# Fitting a nanobody to an AtuA-like protein

How can a binder grip a surface that mixes charged side chains with very small ones? This site on a bacterial AtuA-like ferredoxin-fold domain-containing protein sets several acids and an arginine among residues such as glycine, alanine and proline. Charges are costly to pull out of water, and small residues offer little to hold.

The target sequence is: MSDRVNVRLVDVAHARSGDKGDTANVGVIALRPEWYDLLARELTVERVAGHFRGMIDGPVERFELPNLNALNFLLHGALDGGGTLSLKTDAQGKVYSTALLRMVLHVPADEAERLGLPAAGAA

The starting nanobody (VHH) is: QLQLVESGGGLVQAGGSLRLSCTASGSYKHIGWFRQGPGKEREFVAYIKVDKGKIYYADSVKGRFTISRDNAKNTLYLQMNSLKSEDTAVYYCAASRGPNVNYNPVWGKGTRVTVSS

Predicted starting complex, target first:
Amino acid sequence: MSDRVNVRLVDVAHARSGDKGDTANVGVIALRPEWYDLLARELTVERVAGHFRGMIDGPVERFELPNLNALNFLLHGALDGGGTLSLKTDAQGKVYSTALLRMVLHVPADEAERLGLPAAGAA
Amino acid sequence: QLQLVESGGGLVQAGGSLRLSCTASGSYKHIGWFRQGPGKEREFVAYIKVDKGKIYYADSVKGRFTISRDNAKNTLYLQMNSLKSEDTAVYYCAASRGPNVNYNPVWGKGTRVTVSS
């Protein structure tokens, strides 16, 4: 039996985004330093690209900034998603960071307890 | 079954040029070049979305590298000019039939580029 819990990214990280042409930049910073290694393990290029399915049509790049407890993502083709993709946001500059923070991490329950992660429910 | 074979890597002095090739044995929607330097994560270099011909370059290579395709030969090229020591890496070709190259990609085995100063 796998004991895993859901951890909402919004509860463990801040994120900010901006754009440059058709590339969006999303910075993610751990709310506590001890949570950075979890973020670096869980927020892989593959998982982030999967989360943005339908919103990007190019590659995803990741840069690690461990001295800032942060990860930076470049989402290529993010603003050229085409069609009627609704970029619902309260402010123009928050679309990609708000979307990223909707990710849910599935973390082993013993690790979540050791790190003091705010769990959102059983996985 | 899609397979990719890279060639054209080698040793070159800074300021020099190399042309990499990647021959594909099937169809794809997305294809590009990635590289991995010593002790670094694999990073995006250049990429083509096949259906619209849209091309993306990493900022670190814009103006120096050119990606192109020969459709008749099903071959992807990377022309690398004004090479720098920072360009030293194993260069990989990657392709996907998914919505972008990050979905279930097929990777080549890589070709090594070493830029000496």
């Amino acid at each position: 039996m796998s004991d895993r819990v859901n951890v909402r990214l919004v509860d463990v990280a801040h994120a900010r985004s901006g754009d440059k042409g058709d590339t969006a930049n999303v910075g993610v910073i751990a709310l506590r330093p001890e949570w950075y290694d979890l973020l670096a393990r869980e927020l892989t290029v593959e998982r982030v690209a999967g989360h943005f399915r339908g919103m990007i049509d190019g590659p995803v790049e990741r840069f690690e900034l461990p001295n800032l407890n942060a990860l930076n993502f470049l989402l290529h083709g993010a603003l050229d998603g085409g069609g009627t993709l609704s970029l619902k946001t309260d402010a123009q500059g928050k679309v990609y960071s708000t979307a990223l923070l909707r990710m849910v991490l599935h973390v082993p329950a013993d690790e979540a307890e050791r790190l003091g992660l705010p769990a959102a429910g059983a996985a | 079954q899609l397979q990719l074979v890279e060639s054209g890597g080698g040793l070159v002095q800074a300021g020099g040029s190399l042309r990499l090739s990647c021959t594909a044995s099937g169809s794809y929607k997305h294809i590009g070049w990635f590289r991995q330097g010593p002790g670094k994560e694999r990073e995006f270099v250049a990429y083509i979305k096949v259906d619209k011909g849209k091309i993306y370059y990493a900022d670190s290579v814009k103006g120096r590298f050119t990606i192109s395709r020969d459709n008749a030969k099903n071959t992807l090229y990377l022309q690398m000019n004004s090479l720098k020591s920072e360009d030293t890496a194993v260069y990989y070709c990657a392709a996907s039939r998914g919505p972008n190259v990050n979905y279930n990609p097929v990777w080549g085995k890589g070709t090594r580029v070493t830029v000496s100063s």

All structures here are modeled, so every effect on binding is a prediction, not a measurement. Each variant is made from and compared with the parent sequence, meaning the best design so far. Numbering is sequential along each chain and follows no antibody scheme.

## The binding loops and their flanks

What does a swap of Y to F at position 56, just past the nanobody's CDR2 loop, do? The starting design has no reliable placement on the target, so the contacts of its Y56 are unknown. The swap is predicted to be harmless but brings no gain, and the parent sequence stays. Placement remains uncertain, though the result suggests that the hydroxyl is dispensable in this background.

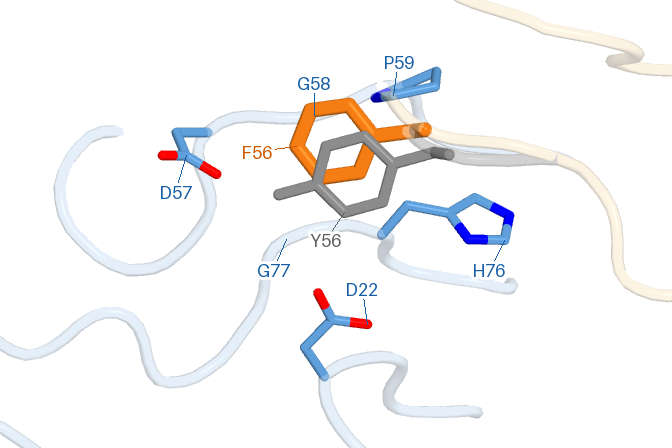
Y to F at binder position 56, with the old side chain gray, the new one orange, and target D22, P59, H76 and G77 blue. Throughout, dashed lines are the polar contacts of just the one model drawn; the text counts only contacts that most of the models share.

What about Y to S at position 56, which trades the same ring for a small polar group? Computed binding goes down, and the swap is dropped. There are no dependable contacts to inspect, but the contrast with phenylalanine suggests that the ring matters.

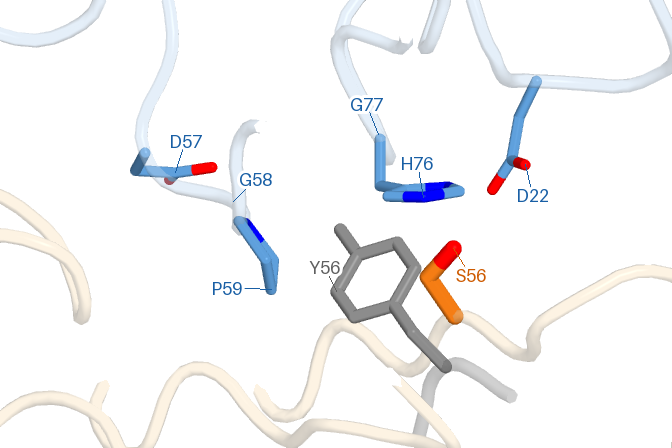
Y to S at binder position 56, with target D22, P59, H76 and G77.

How does CDR3 respond to N to K at position 100 together with Y to N at position 103? Neither old residue has a known partner. Computed binding holds about level, so the parent sequence stands. Adding a positive charge while removing a ring leaves the pose unresolved.

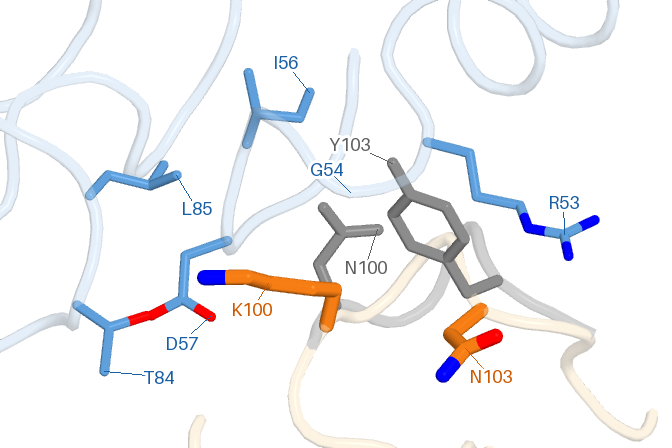
N to K at binder position 100 and Y to N at 103, with the old binder laid onto the new pose near target R53, D57 and L85.

Does H to Q at position 30, in CDR1, make a difference? What the histidine touches is unclear. The variant is expected to bind about as well as the parent sequence and is not kept. It has no settled pose either, and one polar side chain may simply stand in for another.

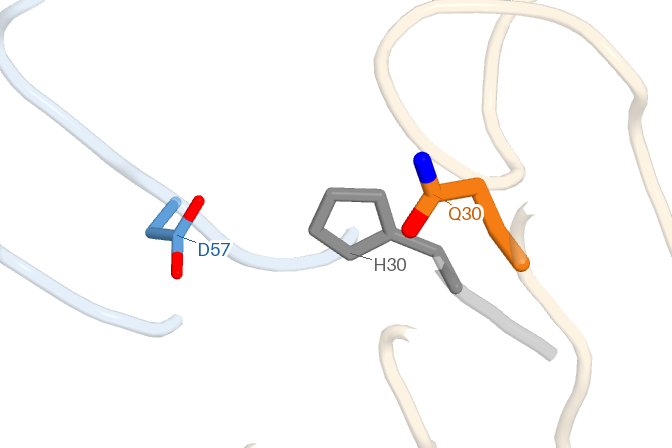
H to Q at binder position 30, with target D57.

What happens with Y to D at position 56? The tyrosine, whose partners are still uncertain, gives way to a short acid. This variant is expected to be a weaker binder and is set aside. With no trustworthy pose, ring loss is a plausible cause, as with serine, and the site's own acids may also repel the new charge.

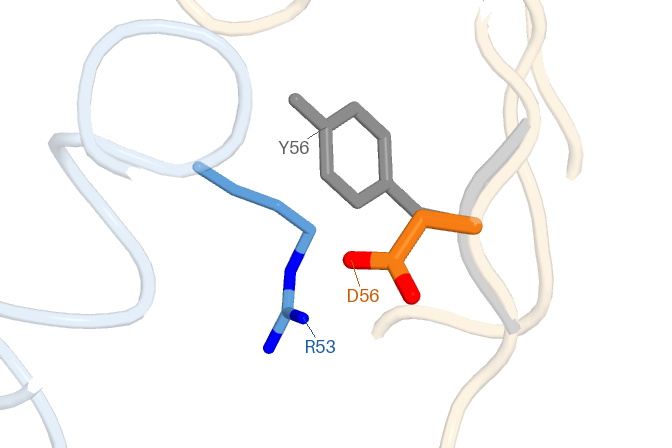
Y to D at binder position 56, with the old binder laid onto the new pose and target R53 drawn.

How does K to Y at position 54, within CDR2, fare? The lysine has no partner that can be assigned. The swap is predicted to diminish binding, so lysine stays. The complex remains ill defined, but giving up a positive charge could be costly against a largely acidic site.

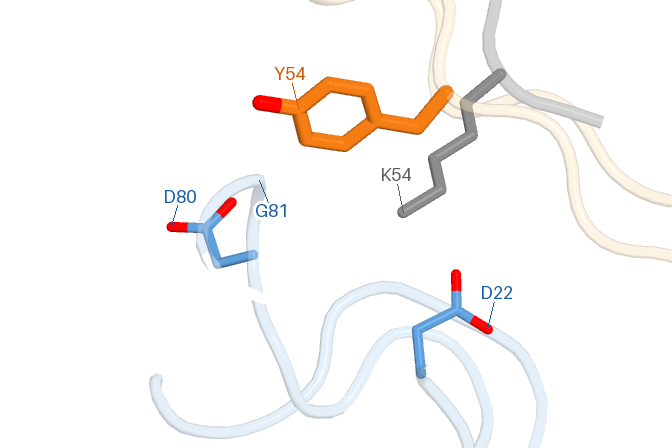
K to Y at binder position 54, with target D22, D80 and G81.

## CDR3 and the surrounding surface

What comes of N to T at position 100? The asparagine's contacts are undetermined. The swap is predicted to be harmless, with no benefit to carry forward. Threonine is also small and polar, which may be why little changes, and the nanobody's placement stays in doubt.

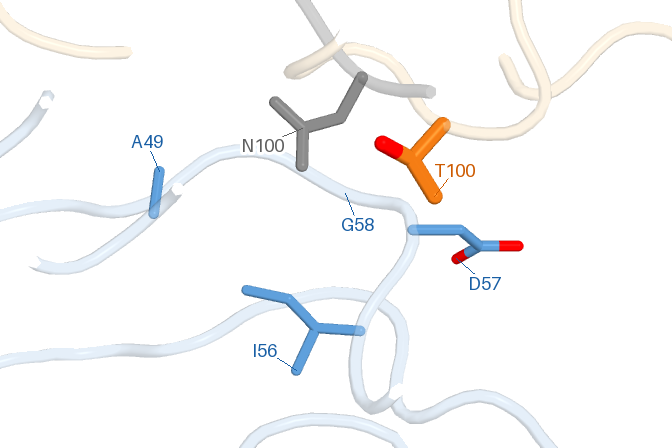
N to T at binder position 100, with target A49, I56, D57 and G58.

What does Y to E at position 103 do? The tyrosine cannot be placed against any particular target residue. Computed binding goes up, and this variant becomes the parent sequence. The model now settles on a pose in which binder E103 forms a salt bridge with target R53, rests against target G50 and hydrogen-bonds to that glycine's backbone. Charge pairing probably explains the gain, since neither tyrosine nor the earlier asparagine can supply it.

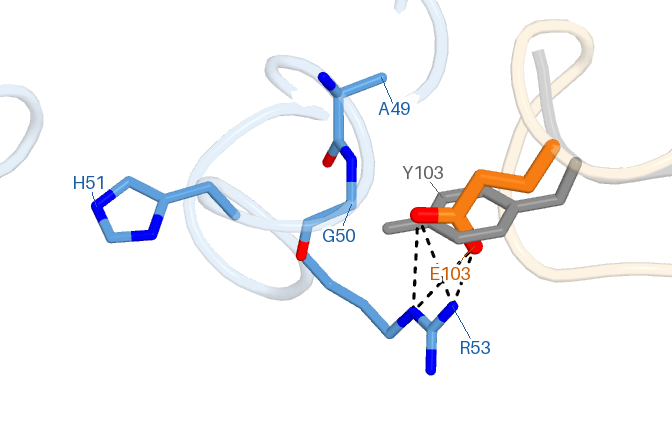
Y to E at binder position 103, with target A49, G50, H51 and R53.

What if H to N at position 30 accompanies V to L at position 101? Binder H30 only grazes target D57, and binder V101 just brushes target P59. Computed binding is about the same, and neither swap is kept. Neither new side chain holds a lasting contact with the target, so those glancing touches probably contribute little.

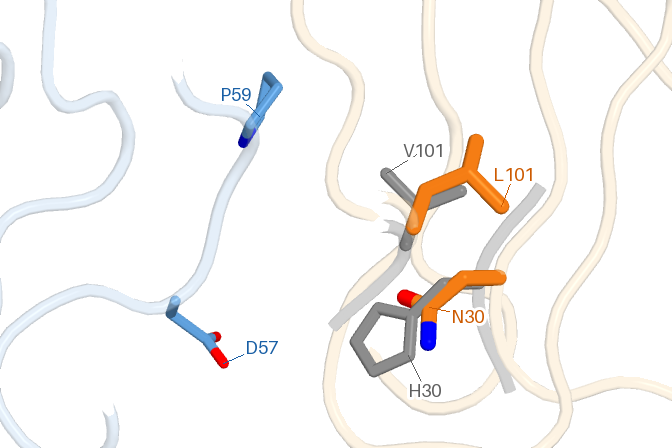
H to N at binder position 30 and V to L at 101, with target D57 and P59.

How do E to Y at position 103 and N to Y at position 104 work together? Binder E103 engages target R53 and G50, while binder N104 scarcely reaches target E46. The pair is predicted to be harmful and is discarded. The pose becomes uncertain again. Losing the salt bridge is a likely cause, although extra bulk at position 104 may contribute.

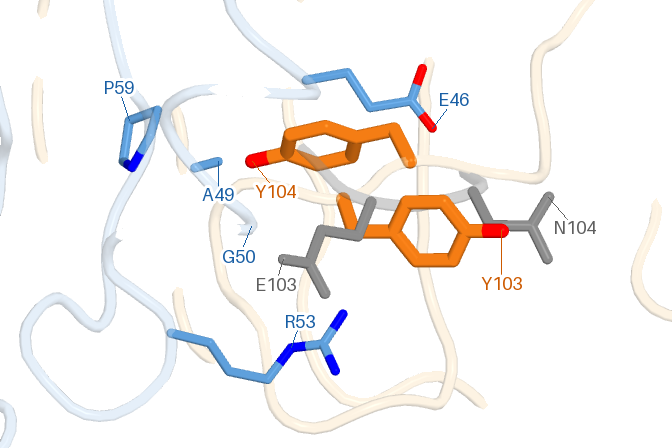
E to Y at binder position 103 and N to Y at 104, laid onto the earlier design's pose with target E46, G50 and R53.

## The target strand around P59

What follows from Y to N at position 47 plus N to D at position 102? Binder Y47, in the framework just before CDR2, lies against target G58 and P59. Binder N102 nestles among target V45, A49, P59 and V60 and hydrogen-bonds to the backbone of G58 and V60. The variant is expected to be a weaker binder, so the parent sequence remains. No clear pose emerges. Either swap could be responsible: one removes a ring suited to covering glycine and proline, and the other replaces a hydrogen-bond donor with a negative charge.

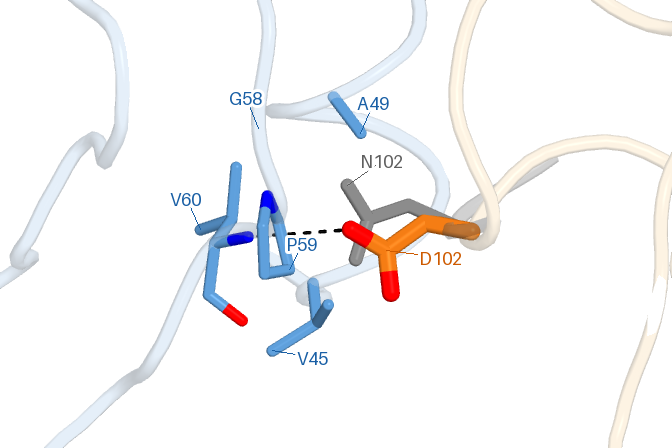
N to D at binder position 102, with target V45, A49, G58, P59 and V60.

And Y to R at position 47 with E to R at position 103? The tyrosine covers target G58 and P59, and the glutamate holds target R53 and G50. Computed binding goes down sharply, and both swaps are rejected. The nanobody can no longer be placed reliably. Arginine at position 103 would presumably repel target R53, but that effect cannot be separated from losing the ring at position 47.

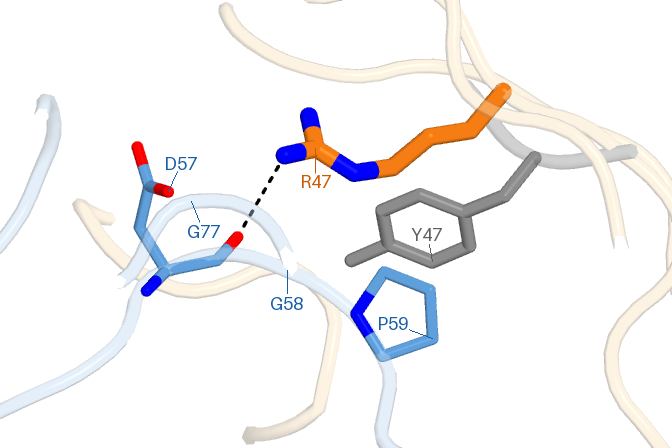
Y to R at binder position 47, with target D57, G58, P59 and G77.

## CDR2 at target D22, and CDR3 along the strand

What is the effect of K to R at position 54 with I to T at position 55? Binder K54 makes a salt bridge with target D22, while binder I55 has no persistent partner on the target. The pair is predicted to boost binding greatly, and both swaps enter the parent sequence. Binder R54 keeps the bridge, T55 likewise lacks a steady partner, and V101 now sits against target P59. These contacts do not fully explain so large a gain. Arginine may pair better with the acid, or threonine may suit the loop, but neither can be credited alone.

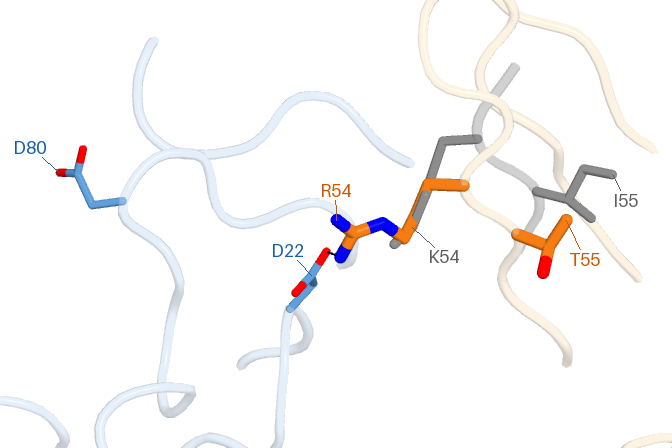
K to R at binder position 54 and I to T at 55, with target D22 and D80.

How does the interface take N to Y at position 102? The asparagine touches target V45, A49, P59 and V60, with hydrogen bonds to the backbone of G58 and V60. The swap is predicted to be harmless, though no better, and asparagine stays. Tyrosine keeps the packing with target V45, A49 and P59 and the bond to V60, but loses the bond to G58. Meanwhile, target P59 gains contact with binder Y56 and loses it with V101. These changes may roughly cancel.

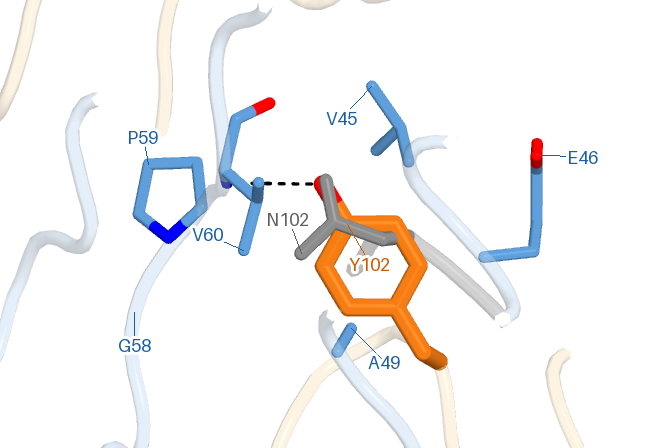
N to Y at binder position 102, with target V45, A49, P59 and V60.

What about Y to R at position 56 alongside N to D at position 100? In this parent sequence, Y56 hydrogen-bonds to target D22 and leans on D22, H76 and G77. Binder N100 only skims target A49, D57 and G58. The variant is expected to be a much weaker binder and goes no further. Its pose is unresolved. Ring loss would fit the earlier results at position 56, though a new acid near target D57 could also hurt.

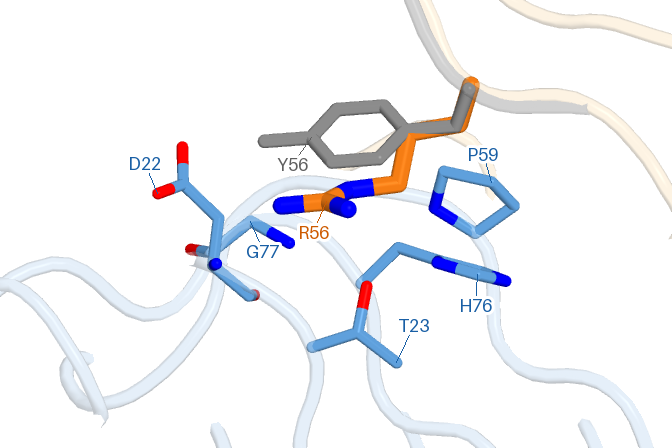
Y to R at binder position 56, laid onto the earlier design's pose with target D22, T23, H76 and G77.

Where do R to H at position 54 and Y to W at position 56 lead? Both old residues engage target D22, and the tyrosine also meets target H76 and G77. Together the swaps are predicted to diminish binding, and they are left behind. Binder W56 still hydrogen-bonds to target D22 and spreads over D57, G58, P59, H76 and G77. However, binder H54 makes no stable target contact, and V101 loses its packing against target P59. The broader ring apparently cannot make up for the missing salt bridge, although its own effect is not isolated.

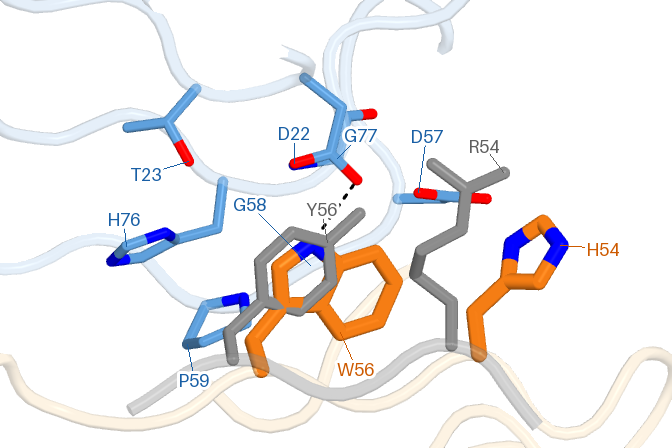
R to H at binder position 54 and Y to W at 56, with target D22, D57, P59 and H76.

What does V to I at position 101 change? The valine rests against target P59, and isoleucine is one carbon larger. The swap is predicted to be very helpful and joins the parent sequence. Binder I101 touches the same proline, and E103 gains packing against target G50 relative to the preceding design. Binder N102 gives up its packing with target V45 and P59 and its bond to G58. The contacts alone do not explain the large gain. Isoleucine keeps valine's branch next to the backbone, unlike the leucine tried in an earlier pair, so it may seat the loop better.

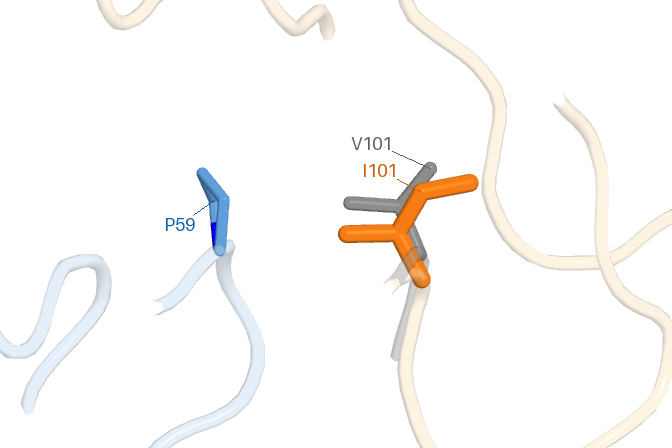
V to I at binder position 101, with target P59.

## The whole interface

The best design carries K to R at position 54, I to T at position 55, V to I at position 101 and Y to E at position 103. It is expected to be a far stronger binder than the start, and its interface is modeled with confidence.

Its sequence is: QLQLVESGGGLVQAGGSLRLSCTASGSYKHIGWFRQGPGKEREFVAYIKVDKGRTYYADSVKGRFTISRDNAKNTLYLQMNSLKSEDTAVYYCAASRGPNINENPVWGKGTRVTVSS

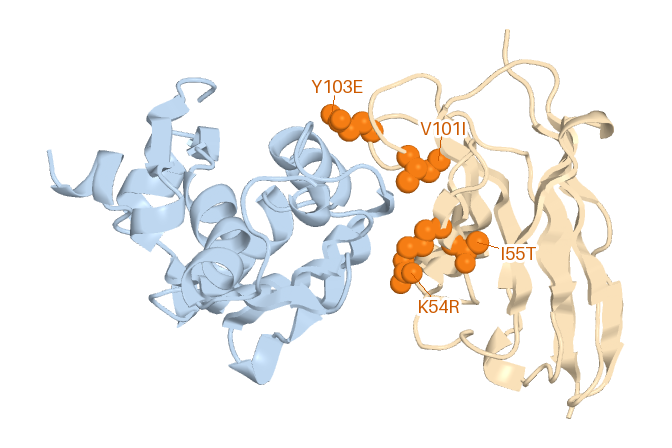
The final complex, with the target pale blue, the binder pale orange and the side chains that differ from the start as orange spheres.

What does this target want from a binder? The predictions favor matched charges: an acid at binder position 103 for target R53, and a positive side chain at position 54 for target D22, with arginine doing best when paired with T55. Binder K49 also bridges to target D57, while binder E41 lies near the like charge of target E64, though no variant tests either position.

The predictions also favor covering target P59 with hydrophobic or aromatic side chains, here binder F44, Y47 and I101. At binder position 56 they favor a ring such as tyrosine's against target D22, H76 and G77. Position 102 accepts asparagine or tyrosine, both of which hydrogen-bond to the backbone of target V60, and positions 30 and 100 tolerate modest polar swaps.

The models argue against serine or aspartate at binder position 56 and against removing the positive charge at 54. On the less certain evidence of paired swaps, they also disfavor losing the ring at 47, removing or reversing the charge at 103, placing arginine at 56, and adding acids at 100 or 102.